Engineer: The starting design is a nanobody, numbered sequentially along its chain, against flagellar protein FlgN from a Poribacteria bacterium. How does it sit?

Target: MEKDLNLLRNLIEVAHQQTGLMLQAVEAEETKTLLRLLKGREAILSRIAKLMREIDEIPADILNRLRVIAKLNQTLLRGIGLKRREIAEIMAKNDIAGKMASKYKGEKGETFPMFIDISVG

Starting design: QVKLQESGGGLVQPGGSLRLSCASSVPLNSNVSLGWYRQAPGKQRELVAGIAGPDITFYADSVKGRFTISRDDAKNTVFLQMNSLTTEDTAVYYCNAIKIYLSGYSSYWGQGTQVTVSS

Co-folded model of the target and the binder:
Amino acid sequence: MEKDLNLLRNLIEVAHQQTGLMLQAVEAEETKTLLRLLKGREAILSRIAKLMREIDEIPADILNRLRVIAKLNQTLLRGIGLKRREIAEIMAKNDIAGKMASKYKGEKGETFPMFIDISVG
Amino acid sequence: QVKLQESGGGLVQPGGSLRLSCASSVPLNSNVSLGWYRQAPGKQRELVAGIAGPDITFYADSVKGRFTISRDDAKNTVFLQMNSLTTEDTAVYYCNAIKIYLSGYSSYWGQGTQVTVSS
């Protein structure tokens, strides 16, 4: 339905903005803030995944925006640093954006990592 | 590229109010998100409030219930309404913008505006 696509686009915009706030929290070394934002974003990504299962063909622009989120997860994890193991476990367990992007086949030479390498420093 | 200009700081008595503004040189309805930070003397800069879309906000525990973040997309401006101010709110307040690209992100800071709460 066109209403479902409009909702999906709105949810992806929210996830993008949450990712922006998470990047701010990483730059400020605000681990508690980052954890709150991470939990909120994973809830939004879960709603995205549910809605995408009801859509026969996902537009390429939506898939590309999900790939940007997945790529930025690597940046977020590298910026978290030492003693953030709990956050890393949450992100690795619930990488919804990367899992949804991996379902898209037919793209040559643009395979992004589906799992984020999390190191405790 | 992205330029941010804060305004609205000043001297105020405890219990008073101030409204901070952050004018952005780029549209707020893009891959740009904004947050308010503050830095008191001798302390690390902390994220005070953030906004992700029209209805998604974040507030630090120390300001929840007293501060309200909002945006006016037509004016490319984000506001921080600060009520019930105490001396512990004295700081330089900074606006930060995160712009997300396909290849990563960039972070932009304003020059800051001083808020002083004293008797």

Analyst: Every structure and outcome here is predicted by a model, and none is measured. The nanobody lies across a mostly helical surface. Its CDR1 reaches target Arg65, CDR2 covers target Gln17, Gln18 and Leu21, and CDR3 meets target Leu23, Gln24 and Glu27. Framework Asp61 forms salt bridges with target Lys32 and Arg36.

Engineer: The first candidate is F58N in CDR2, where phenylalanine rests against target Thr33 and Arg36. Keep or toss?

Analyst: Keep; predicted binding improves greatly, making this the parent sequence. Asn58 hydrogen-bonds to target Arg36, which loses its salt bridge, and the binder's Leu34 backbone gains a bond to target Gln24. A small polar partner probably suits that arginine better than a ring.

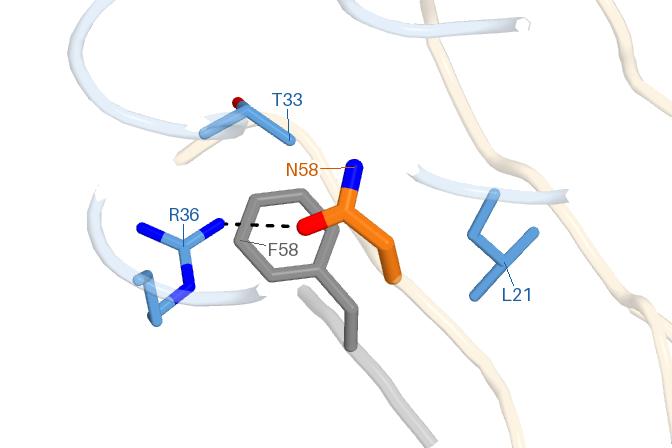
F58N near target Leu21, Thr33 and Arg36, with the old side chain gray, the new one orange and target residues blue. In every panel, a dashed line is a polar contact in that particular model; the text follows the consensus of the predictions, so the two can differ.

Engineer: Next are S30Q and Y105G. CDR1's Ser30 hydrogen-bonds to target Glu13 and Arg65, while CDR3's Tyr105 lies against target Leu23, Glu27 and Thr75, bonding to the glutamate. Is this a better binder?

Analyst: No, it's predicted to be far poorer, with no reliable placement. Losing tyrosine's broad surface is a plausible cause, but the substitutions aren't separated.

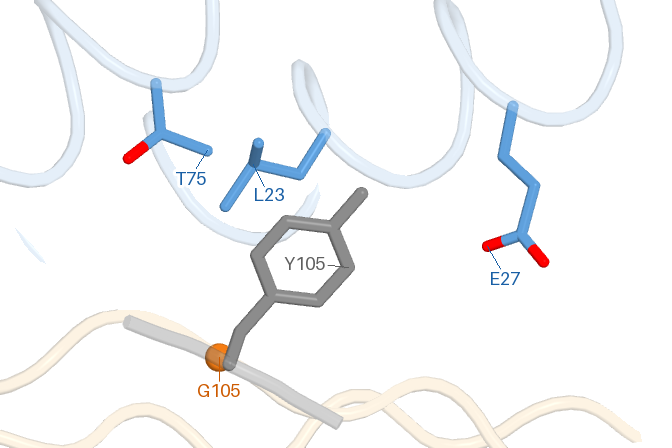
Y105G with target Leu23, Glu27 and Thr75.

Engineer: Gly35 in CDR1 just grazes target Gln24. What does G35S do to binding?

Analyst: It sharply weakens predicted binding, and no convincing pose emerges. There may be no room for a side chain here.

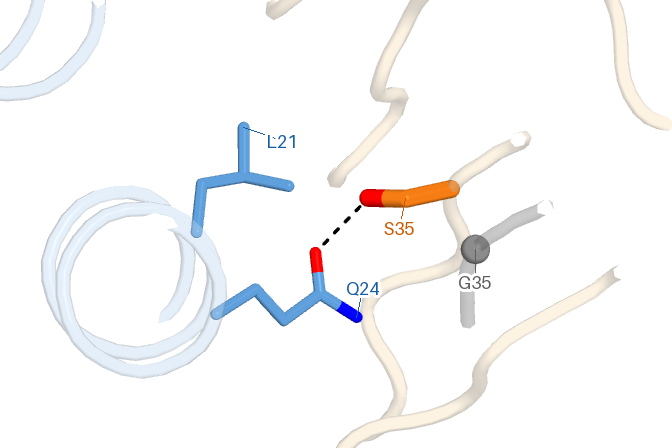
G35S beside target Leu21 and Gln24.

Engineer: Ser33 in CDR1 sits against target Gly20. What does S33V do to the strength of the complex?

Analyst: Nothing notable is predicted, so the parent sequence stays. Valine also reaches target Gln24, but losses elsewhere, including binder Asp61's salt bridge, may offset that.

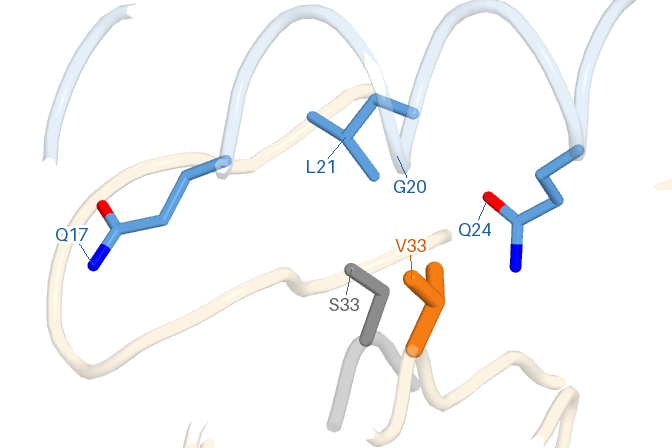
S33V among target Gln17, Gly20, Leu21 and Gln24.

Engineer: Predict complex formation with S30T, I51F, I98V and Y105F. Ser30 and Tyr105 have the contacts described, CDR2's Ile51 brushes target Leu21, and CDR3's Ile98 presses on target Leu23 and Gln24.

Analyst: It's predicted to be strongly disfavored, without a dependable pose. Phenylalanine lacks the hydroxyl that bonds target Glu27, and valine offers less surface, but blame can't be assigned.

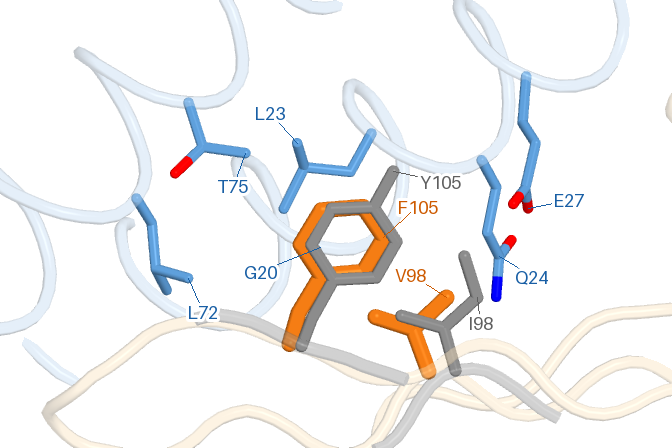
Y105F and I98V near target Leu23, Gln24, Glu27 and Thr75.

Engineer: Would L34F, L102A, G104L and S107F help or hurt? Leu34's backbone bonds target Gln24. In CDR3, Leu102 skims target Val68 and Lys71, Gly104 skims target Leu72, and Ser107 hydrogen-bonds to target Glu27.

Analyst: Hurt, the model predicts. Phe34 keeps the backbone bond, while Ala102 and Leu104 offer little contact. Phe107 only leans on target Glu27, and binder Asn31 loses its bonds to target His16 and Arg65. Those polar losses may outweigh gains elsewhere.

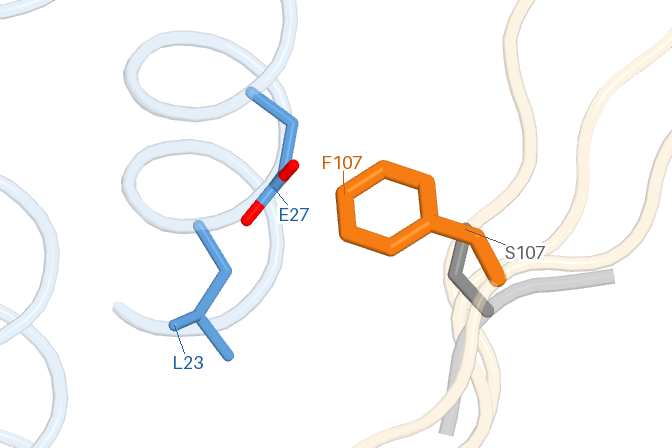
S107F beside target Leu23 and Glu27.

Engineer: S33G removes the side chain lying on target Gly20. Keep or toss?

Analyst: Toss; predicted binding worsens greatly, and the placement is uncertain. Glycine facing glycine may leave a gap or loosen the loop.

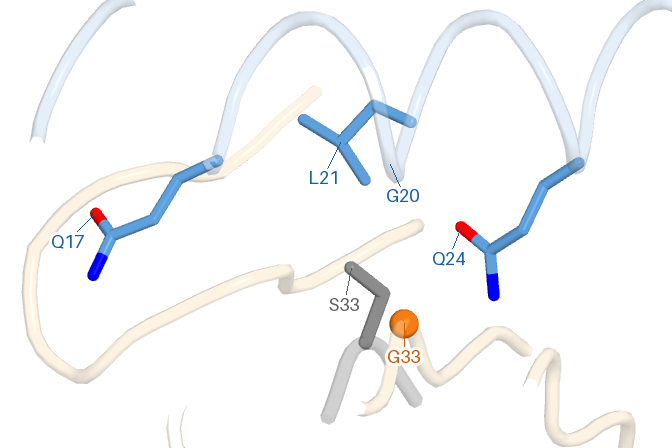
S33G with target Gln17, Gly20, Leu21 and Gln24.

Engineer: I98Y replaces the isoleucine against target Leu23 and Gln24. Does it beat the parent sequence?

Analyst: No, it's expected to bind far worse, with no trustworthy pose. The ring is probably too bulky for this spot.

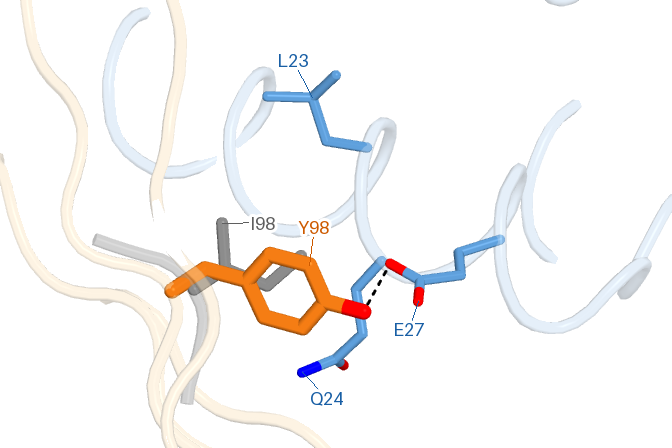
I98Y near target Leu23, Gln24 and Glu27.

Engineer: What do S30Q and S33T do to binding? Ser30 bonds target Glu13 and Arg65, and Ser33 covers target Gly20.

Analyst: They strengthen predicted binding and enter the parent sequence. Gln30 rests on target Glu13 without the old hydrogen bonds, while Thr33 extends to target Leu21. Its extra methyl may improve the fit, though neither substitution is isolated. Tolerance of Gln30 here also points to Y105G as the earlier problem.

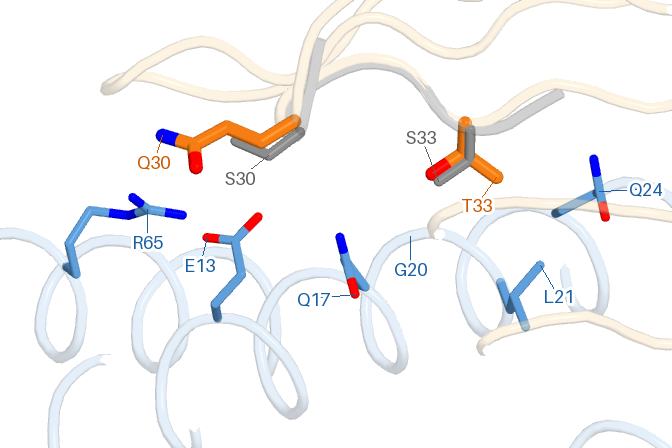
S30Q and S33T with target Glu13, Gly20, Leu21 and Arg65.

Engineer: Now N31D, G50D, G53Q and S107W. Asn31 hydrogen-bonds to target His16. CDR2's Gly50 grazes target Leu21 and Gln24, Gly53 target Gln17, and Ser107 now only brushes target Glu27. What happens to the complex's strength?

Analyst: It falls steeply in the prediction, leaving no credible pose. Enlarging several small residues could crowd the interface, but no single cause stands out.

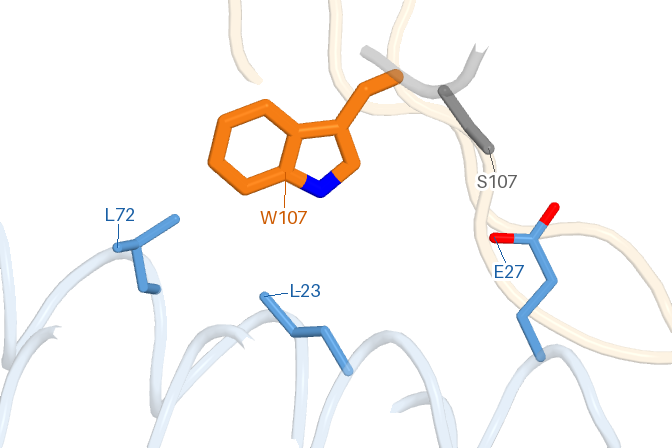
S107W near target Leu23, Glu27 and Leu72.

Engineer: Thr33 nestles against target Gly20 and Leu21. Predict the effect of T33D on complex formation.

Analyst: It's predicted to be heavily disfavored, and the binder can't be placed reliably. Burying a carboxylate against that nonpolar patch is probably costly.

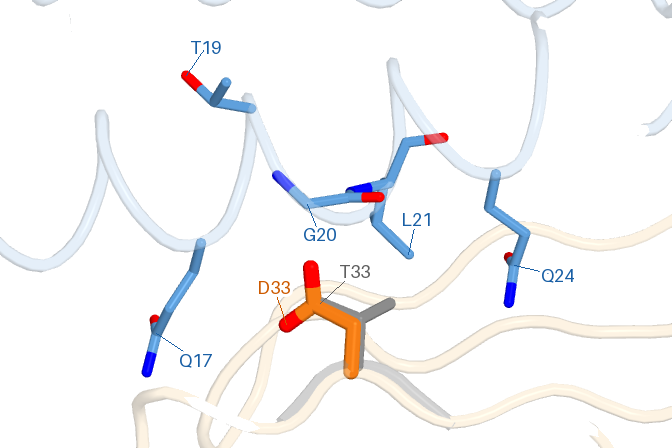
T33D laid onto the earlier design's pose, with target Gln17, Gly20, Leu21 and Gln24.

Engineer: T33Y changes that same threonine, and G50P the glycine skirting target Leu21 and Gln24. Would the pair help or hurt?

Analyst: Hurt badly, by prediction. The pose shifts: Tyr33 hydrogen-bonds to target Glu13 and His16, Pro50's backbone bonds target Gln17, and framework Leu47 leaves target Gln24 and Ala28. The added bulk may push the binder out of position.

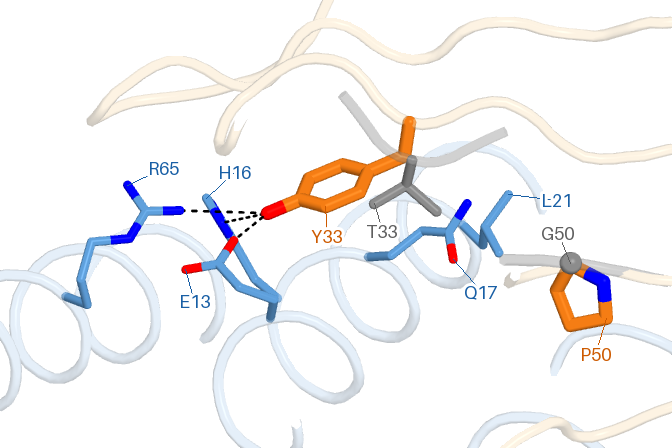
T33Y and G50P near target Glu13, His16 and Gln17, with the old binder laid onto the new pose.

Engineer: Take G35L, I56Y, Y59Q and G104F. The glycines lightly touch target Gln24 and Leu72 respectively. In CDR2, Ile56 covers target Gln17, Gln18 and Leu21, and Tyr59 has no lasting contact. Keep or toss?

Analyst: Toss; predicted binding is much worse, with no settled pose. Since even serine fares badly at binder position 35, leucine there is a likely contributor.

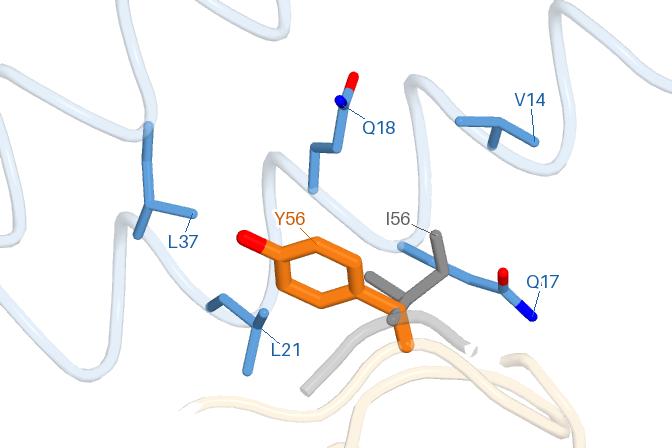
I56Y laid onto the earlier design's pose, near target Gln17, Gln18 and Leu21.

Engineer: Leu102 now lies against target Val68. Is the L102I candidate a better binder?

Analyst: No, they're predicted to be on par, so the parent sequence stands. Isoleucine meets target Ile118 instead, apparently trading one hydrophobic contact for another.

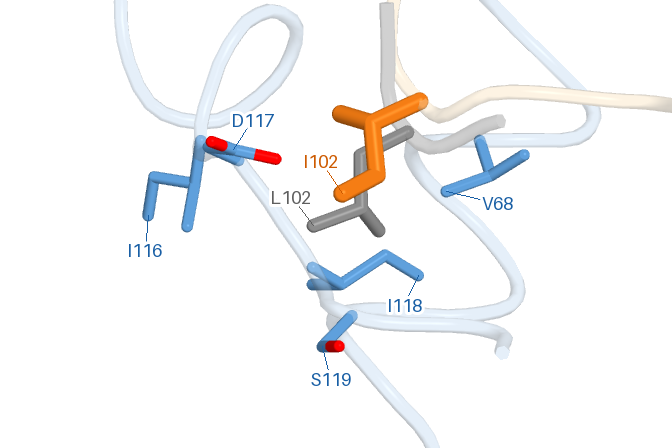
L102I with target Val68 and Ile118.

Engineer: What does G50P alone do to binding, given glycine's light touch on target Leu21 and Gln24?

Analyst: It greatly weakens predicted binding. Proline sits more closely on both, but binder Leu34 loses its backbone bond to target Gln24, and Tyr105 its packing on target Glu27. The rigid ring probably disturbs its surroundings, so extra contact needn't mean a better fit.

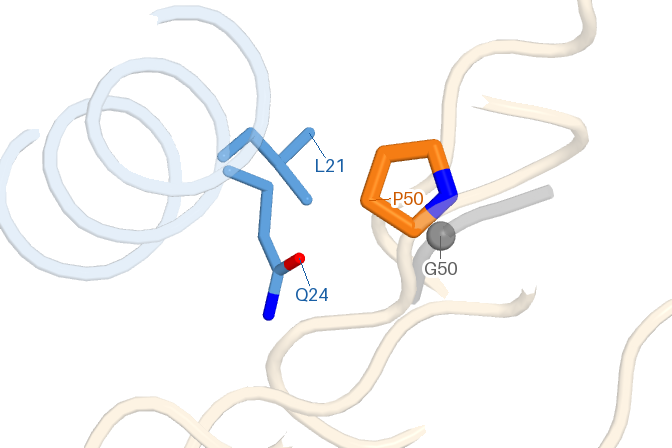
G50P against target Leu21 and Gln24.

Engineer: Consider T33I, N58Y, I98S and L102F. Thr33 touches target Gly20 and Leu21, Asn58 bonds target Arg36, Ile98 meets target Leu23 and Gln24, and Leu102 target Val68. What do they do to the complex's strength?

Analyst: They're expected to weaken it severely, and no pose is dependable. Restoring a ring at binder position 58 and shrinking Ile98 are both suspects.

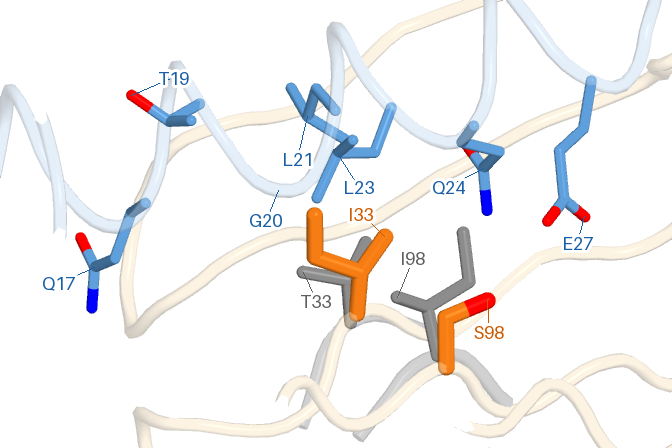
T33I and I98S laid onto the earlier design's pose, with target Gly20, Leu21, Leu23 and Gln24.

Engineer: Predict complex formation with I56L, I100S, L102D and S103G. Ile56 covers target Gln17, Gln18 and Leu21. In CDR3, Ile100 touches target His16, Leu23 and Leu72, Leu102 target Val68, and Ser103 nothing consistently.

Analyst: It's predicted to be favored, and all four substitutions carry forward. Leu56 keeps the same partners, Ser100 retains only target Leu72, and Gly103 brushes target Lys71 and Thr75. Asp102 forms a salt bridge with target Lys71, and binder Asn31 regains its bond to target Arg65. The charge pair may drive the gain, but it isn't tested alone.

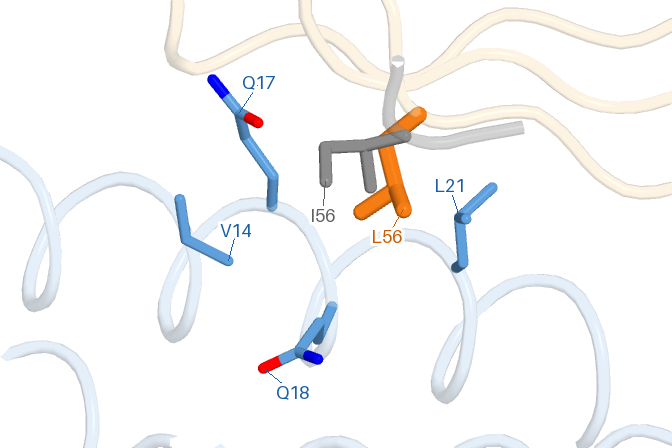
I56L among target Val14, Gln17, Gln18 and Leu21.

Engineer: Which design is best overall?

Analyst: That last candidate, carrying S30Q, S33T, I56L, F58N, I100S, L102D and S103G. It's predicted to bind far better than the start, with a confidently modelled interface.

Final design: QVKLQESGGGLVQPGGSLRLSCASSVPLNQNVTLGWYRQAPGKQRELVAGIAGPDLTNYADSVKGRFTISRDDAKNTVFLQMNSLTTEDTAVYYCNAIKSYDGGYSSYWGQGTQVTVSS

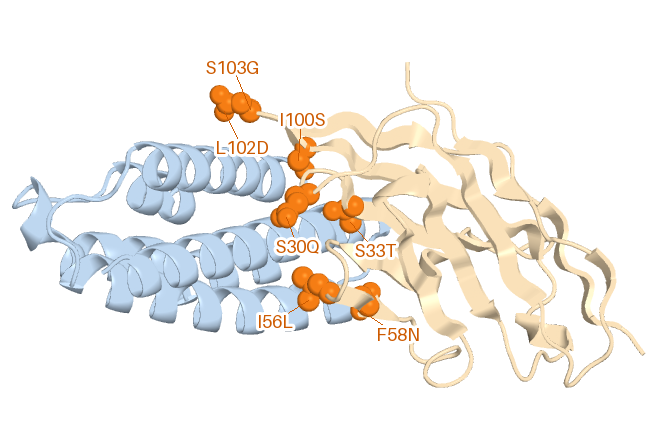
The whole final complex, with the target pale blue, the binder pale orange and side chains that differ from the start as orange spheres.

Engineer: So what does this target want from a binder?

Analyst: The predictions favor a snug center over target Gly20, Leu21, Leu23 and Gln24. On the binder, that means a small, uncharged side chain such as threonine at 33, aliphatic residues like Leu56 and Ile98, glycines at 35 and 50, and an undisturbed Leu34 backbone bond.

Around that center they favor polar partners. Binder Asn58 meets target Arg36, with the clearest individual support. Binder Asn31 meets target Arg65, Asp61 and Asp102 pair with target Lys32 and Lys71, and Tyr105 and Ser107 bond target Glu27.

They argue against glycine or aspartate at binder position 33, even a small side chain at 35, proline at 50, and bulky rings at 58 or 98. Removing Tyr105 also looks risky, though it only changes alongside other substitutions.